# Substitutions in a nanobody against a VbhA domain protein

The target is an antitoxin VbhA domain-containing protein from Gammaproteobacteria.

Target sequence: MTDTSTEAHRRACEARTWLREGYVTEAKVAELMQRISDKRGCAAANELREEMRLQWKSRREWWEGAPL

Starting nanobody, numbered sequentially rather than by an antibody scheme: EVQLVESGGGLVQPGGSLRLSCAASGFPFKFYPFSWVRQAPGKGLEWIGRIHYDGNADYNPSLKSLVTISRDNSKNTLYLQMNSLRAEDTATYYCARPALLLSDAIGIWGQGTTVTVSS

Every structure here, and every verdict on whether binding rises, falls or holds, is computed rather than measured.

## Step 1: p.Phe31Leu

We need a binder at least as good as the template, our best design so far. Does p.Phe31Leu clear that bar?

Prediction: No, it falls short. In the binder's CDR1, Phe31 rests against target Met33, Gln34 and Ser37, and makes a backbone hydrogen bond to Arg49. The leucine variant cannot be placed reliably, suggesting that this helical patch prefers a broad aromatic ring.

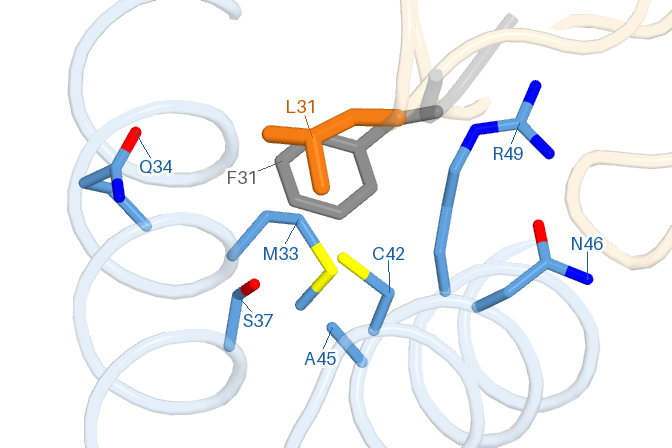
p.Phe31Leu, with the old side chain gray, the new one orange, and target residues including Met33, Gln34 and Ser37 blue. Dashes in these pictures mark polar contacts in a single prediction; some don't hold up in repeat predictions, and the text doesn't count them.

## Step 2: p.Leu101Arg

Does p.Leu101Arg loosen the binder's hold on the target?

Prediction: Yes, the modelled hold is reduced. Leu101 in CDR3 nestles among target Glu26, Val29, Ala30 and Arg49, with a backbone hydrogen bond to Glu26. Arginine yields no dependable pose, perhaps because it brings positive charge into a partly nonpolar site beside Arg49.

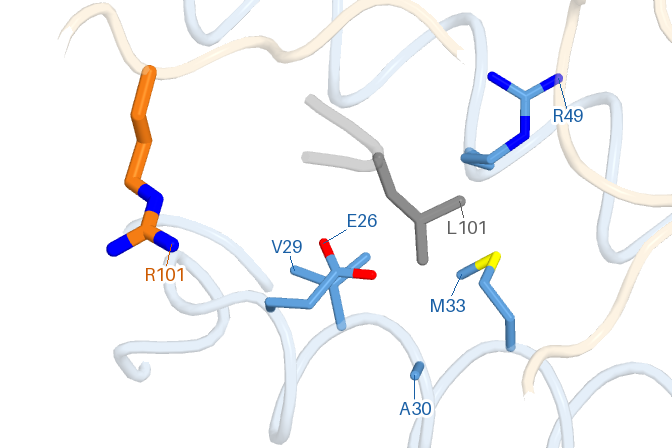
p.Leu101Arg laid onto the template's pose, near target Glu26, Val29 and Arg49.

## Step 3: p.Leu100Ser

If we make p.Leu100Ser, do we lose affinity?

Prediction: No, predicted affinity rises greatly. Leu100 in CDR3 presses against target Glu26, whereas serine only grazes it. A small polar group probably suits this carboxylate better than a bulky hydrocarbon does. The variant becomes the template.

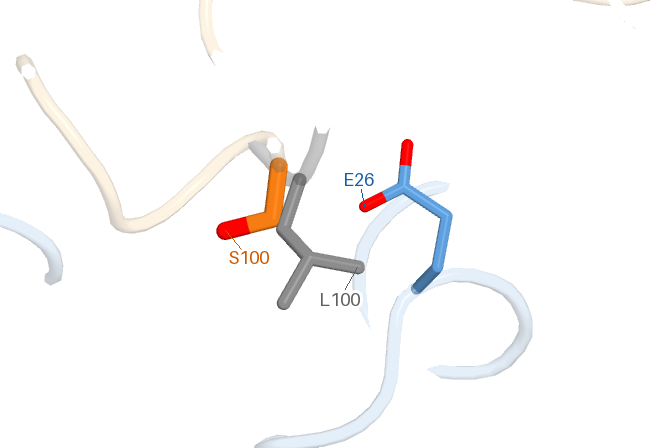
p.Leu100Ser beside target Glu26.

## Step 4: p.Tyr53Leu

For binding, is p.Tyr53Leu an upgrade or a downgrade?

Prediction: A large downgrade. Tyr53 in CDR2 lies against target Asn46, and leucine reaches Arg49 as well. Contacts appear elsewhere, including binder Pro33 with Arg49, but binder Phe31 and Leu101 both lose interactions with that arginine, and Phe31 leaves target Ser37. The rearrangement seems to cost more than it returns.

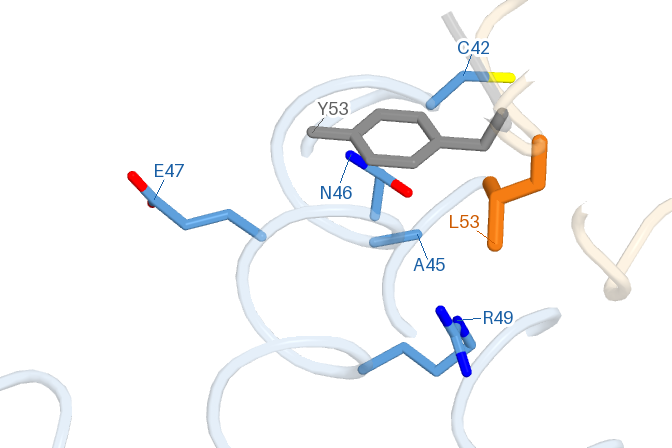
p.Tyr53Leu near target Cys42, Asn46 and Arg49.

## Step 5: p.Lys30His

Is p.Lys30His at least as good as the template?

Prediction: No, it does worse. In this template, Lys30 of CDR1 leans on target Cys42. Histidine merely brushes Gln34, and binder Phe31 loses its contact with target Ser37. The shorter, stiffer side chain may lack the necessary reach.

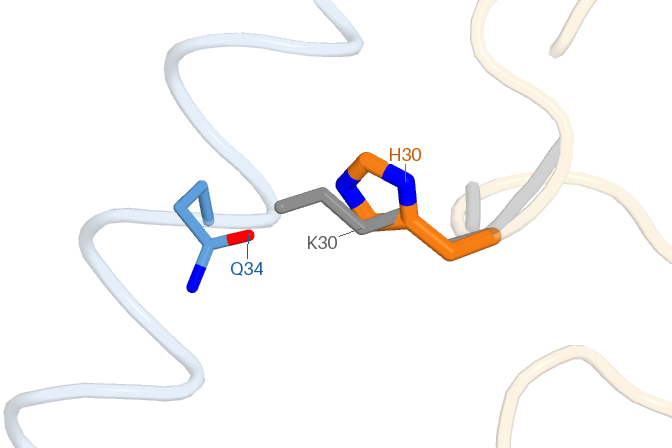
p.Lys30His near target Gln34, with the old binder laid onto the new pose.

## Step 6: p.Ser103His

Does p.Ser103His weaken the binder's grip?

Prediction: Yes, the computed grip weakens. Ser103 in CDR3 skims target Arg53, and histidine skims Trp56 instead. Such faint contacts do not explain the loss.

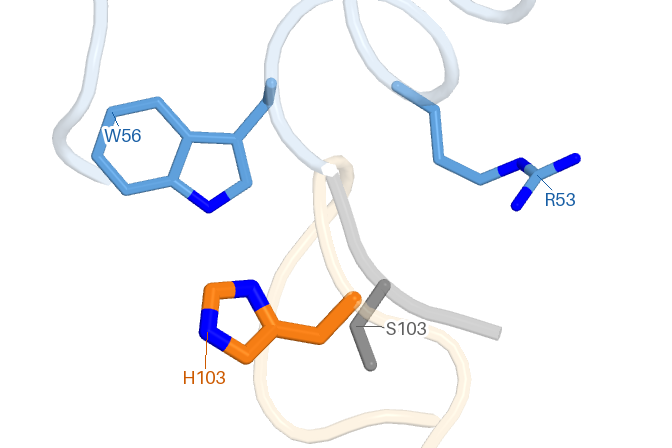
p.Ser103His beside target Arg53 and Trp56.

## Step 7: p.Ser100Asp

Does p.Ser100Asp cost us affinity?

Prediction: Yes, expected affinity falls sharply. Binder Ser100 sits at the edge of target Glu26, and with aspartate no convincing complex emerges. Repulsion between neighbouring carboxylates is a plausible cause.

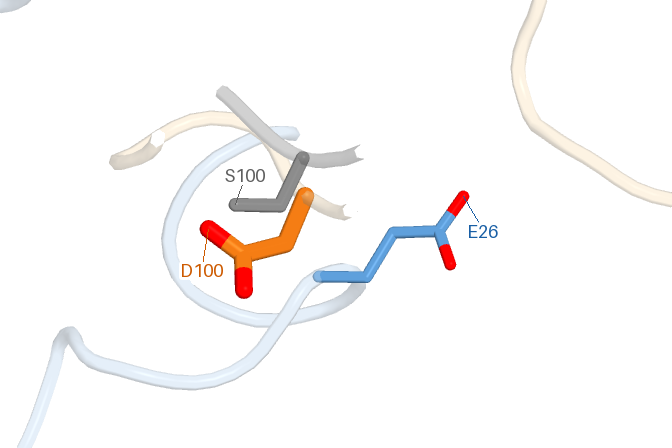
p.Ser100Asp next to target Glu26.

## Step 8: p.Phe34Met

Does p.Phe34Met upgrade or downgrade binding?

Prediction: An upgrade. Neither side chain at this CDR1 position keeps steady contact with the target, although binder Tyr53 gains a contact with target Ala43. The effect may be indirect, with flexible methionine letting the loops settle differently. Met34 joins Ser100 in the template.

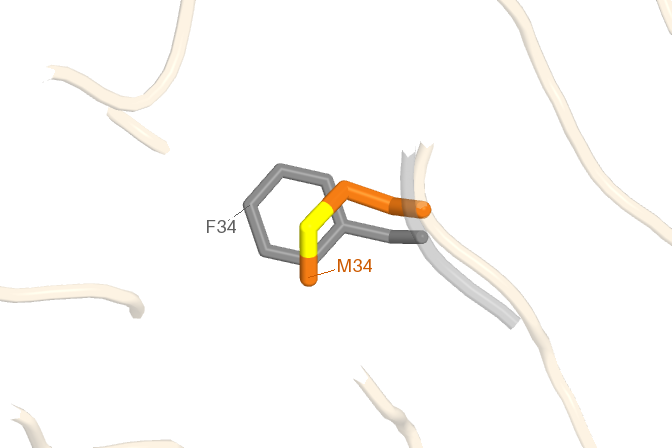
p.Phe34Met, with no target residue close enough to draw.

## Step 9: p.Ser100Lys

Does p.Ser100Lys meet the standard the template sets?

Prediction: No, it comes in below. Like serine, lysine hardly meets target Glu26, so the opposite charges produce no salt bridge. Binder Leu102 meanwhile trades target Val24 for Arg53. Taken with leucine and aspartate, this suggests that position 100 prefers something small and uncharged.

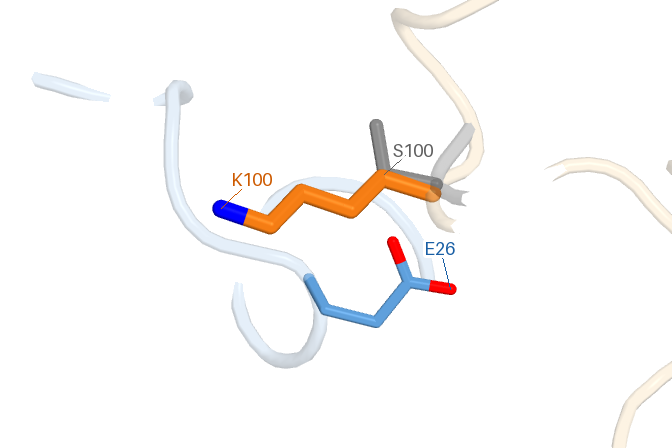
p.Ser100Lys alongside target Glu26.

## Step 10: p.Phe31Asn/p.Tyr32Phe/p.Ser100Gly

Does p.Phe31Asn/p.Tyr32Phe/p.Ser100Gly reduce how well the binder holds on?

Prediction: Yes, the modelled hold is much weaker, and the pose is uncertain. The binder gives up the Phe31 ring that covers target Met33, the Tyr32 hydroxyl available for hydrogen bonding to Glu26, and Ser100's light touch on Glu26. Losing the ring is a reasonable suspect given step 1, but the effects cannot be separated.

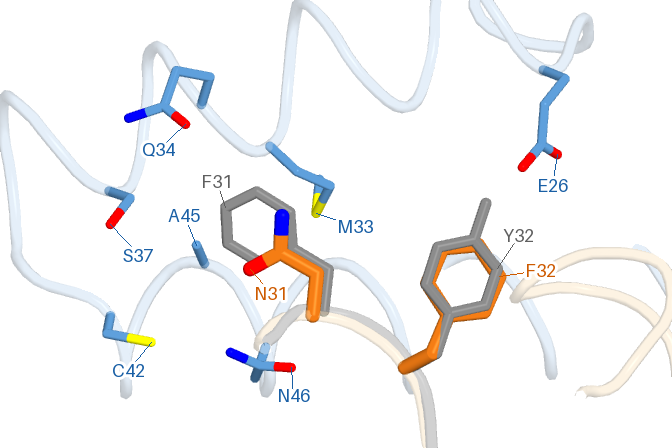
p.Phe31Asn/p.Tyr32Phe laid onto the template's pose, near target Glu26, Met33 and Gln34.

## Step 11: p.Asp54Asn

If we introduce p.Asp54Asn, does affinity drop?

Prediction: No, predicted affinity is about the same. Neither residue at this CDR2 position contacts the target consistently, which may be why removing the charge matters little. The template keeps Asp54.

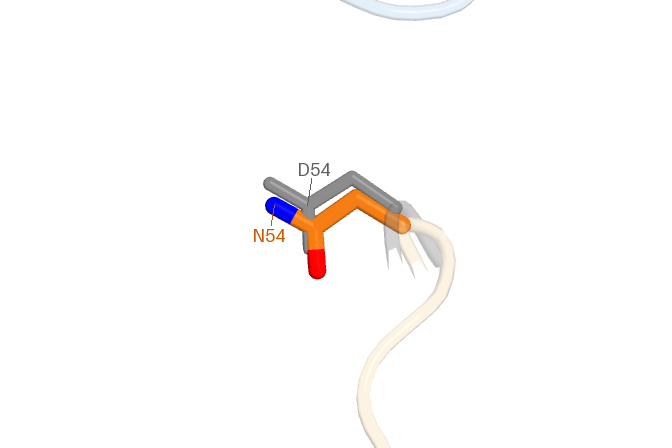
p.Asp54Asn, with no target residue near enough to show.

## Step 12: p.Tyr53Phe/p.Arg97Leu/p.Leu101Asp

Is p.Tyr53Phe/p.Arg97Leu/p.Leu101Asp a move up or down for binding?

Prediction: A long way down, with no trustworthy pose. In the template, Tyr53 contacts target Cys42, Ala43 and Asn46, while Arg97 of CDR3 just reaches Glu26. Binder Leu101 lies against Val29 and Ala30, with backbone hydrogen bonds to Glu26 and Arg49. Burying aspartate there could be costly, though no single substitution can be blamed.

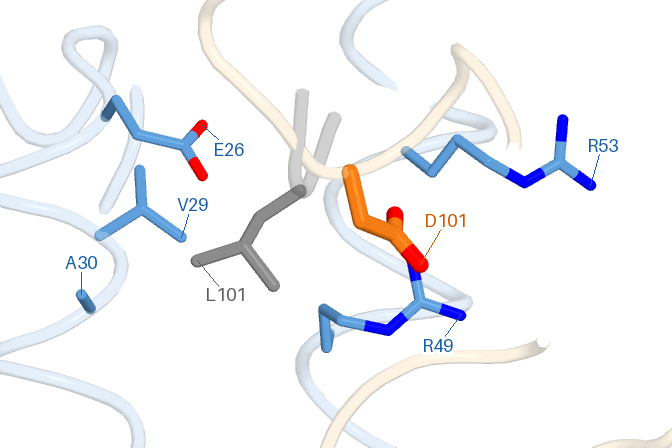
p.Leu101Asp laid onto the template's pose, near target Glu26, Val29 and Ala30.

## Step 13: p.Leu102Tyr

Does p.Leu102Tyr at least match the template?

Prediction: No, it falls far short. Leu102 in CDR3 occupies a hydrophobic patch formed by target Val24, Val29, Met52 and Trp56. Tyrosine leaves the binder without a clear placement, and its larger, hydroxyl-tipped ring probably fits poorly there.

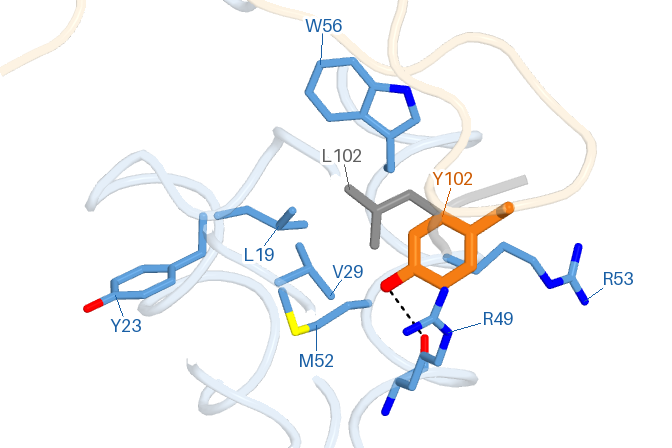
p.Leu102Tyr among target Val29, Met52 and Trp56.

## Step 14: p.Phe31Val

Does p.Phe31Val make the hold less firm?

Prediction: Yes, the computed hold is greatly reduced. Binder Phe31 spans target Met33, Gln34 and Ser37, while the valine variant finds no reliable fit. Short, branched valine presumably cannot cover that surface. As with leucine, being hydrophobic appears insufficient.

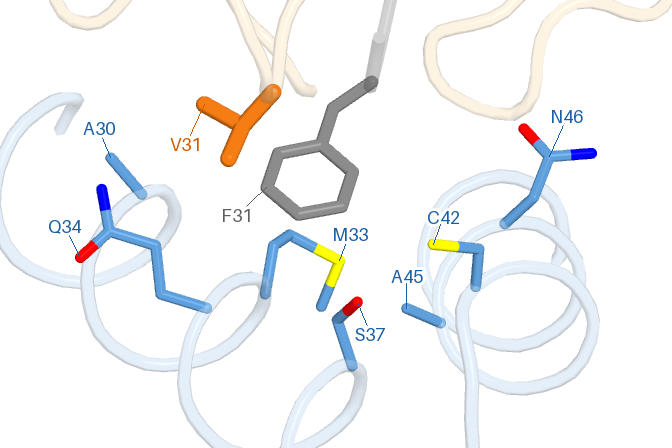
p.Phe31Val facing target Met33, Gln34 and Ser37.

## Step 15: p.Leu101Trp

Do we give up affinity with p.Leu101Trp?

Prediction: Yes, expected affinity drops steeply. Leucine fits between target Glu26, Val29, Ala30 and Arg49, but tryptophan gives no credible arrangement. Its indole is probably too bulky. Together with the arginine result, this points to a site that selects for both modest size and nonpolar character.

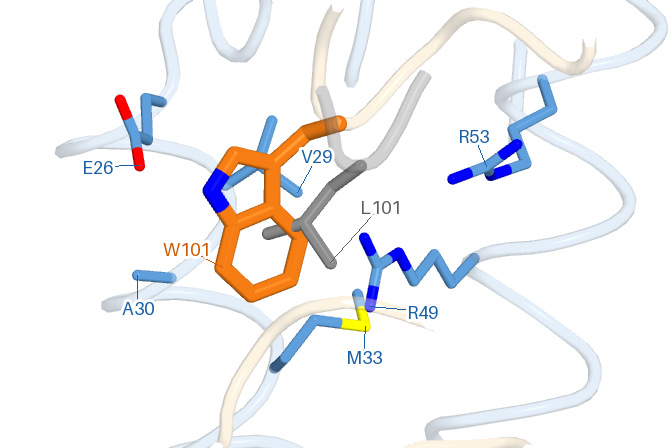
p.Leu101Trp among target Glu26, Val29, Ala30 and Arg49.

## Step 16: p.Tyr32Phe/p.His52Tyr/p.Ile106Leu

For binding, is p.Tyr32Phe/p.His52Tyr/p.Ile106Leu an upgrade or a downgrade?

Prediction: A large upgrade. In CDR1, Phe32 lies against target Glu26, where tyrosine makes a hydrogen bond. In CDR2, His52 has no lasting target contact, but the longer tyrosine reaches Asn46 and Glu50. Position 106 in CDR3 makes no steady contact either way.

Elsewhere, binder Pro28 meets target Glu26 and Ala30, and binder Lys30 hydrogen bonds to Gln34. Binder Phe31 loses Ser37 and its backbone bond to Arg49, and Tyr53 loses Ala43. The added packing may outweigh these losses, but the credit belongs to the combination. All three substitutions enter the template.

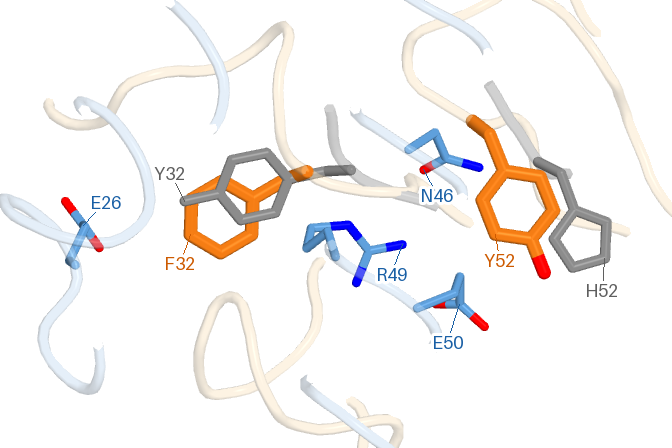
p.Tyr32Phe/p.His52Tyr near target Glu26, Asn46 and Glu50.

## Step 17: p.Tyr52Asn

Does p.Tyr52Asn clear the bar this template sets?

Prediction: No, it falls short. Asparagine keeps the contact with target Asn46 but loses Glu50. Binder Tyr53 picks up Met33 and Asn46, while Pro28 slips away from Ala30. Since only position 52 changes, tyrosine appears to contribute in its own right, probably through its ring's reach.

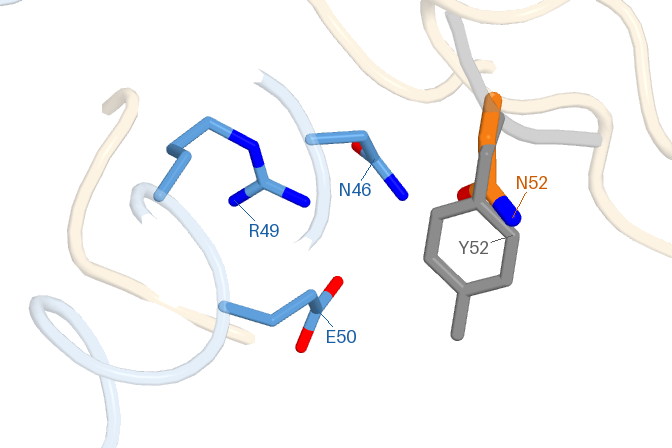
p.Tyr52Asn beside target Asn46, Arg49 and Glu50.

## The best design

The step 16 variant is best overall and is predicted to bind far better than the start. It carries p.Tyr32Phe/p.Phe34Met/p.His52Tyr/p.Leu100Ser/p.Ile106Leu.

Its sequence: EVQLVESGGGLVQPGGSLRLSCAASGFPFKFFPMSWVRQAPGKGLEWIGRIYYDGNADYNPSLKSLVTISRDNSKNTLYLQMNSLRAEDTATYYCARPASLLSDALGIWGQGTTVTVSS

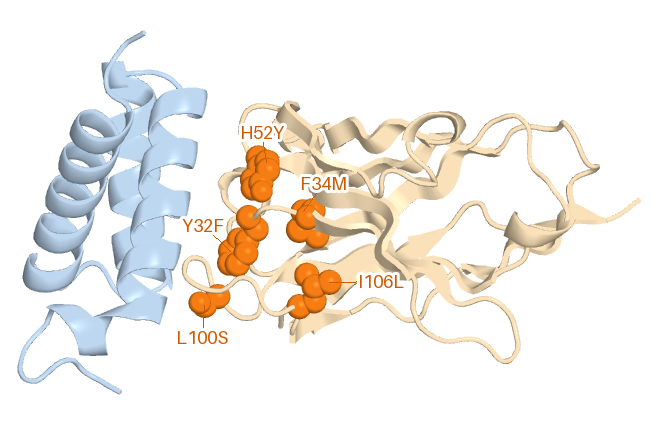
The whole final complex, with the target pale blue, the binder pale orange, and side chains that differ from the start as orange spheres.

## What does this target want from a binder?

The predictions favor closely fitted nonpolar side chains on a mostly helical surface. Binder Phe31 lays an aromatic ring over target Ala30, Met33 and Gln34. Leu101 fits beside target Val29 and Arg49, and Leu102 against Val24, Met52 and Trp56.

Around this core, they favor binder Tyr52 against target Asn46 and Glu50, Tyr53 against Ser37 and Cys42, and long Lys30 reaching Gln34. Small, neutral serine does best at position 100, and Met34 seems to help indirectly. Binder Asp104 forms a modelled salt bridge with target Arg53, though no step tests it.

The predictions argue against shrinking Phe31 or either of those tyrosines, enlarging Leu101, Leu102 or Ser103, and putting charge at position 100 or 101.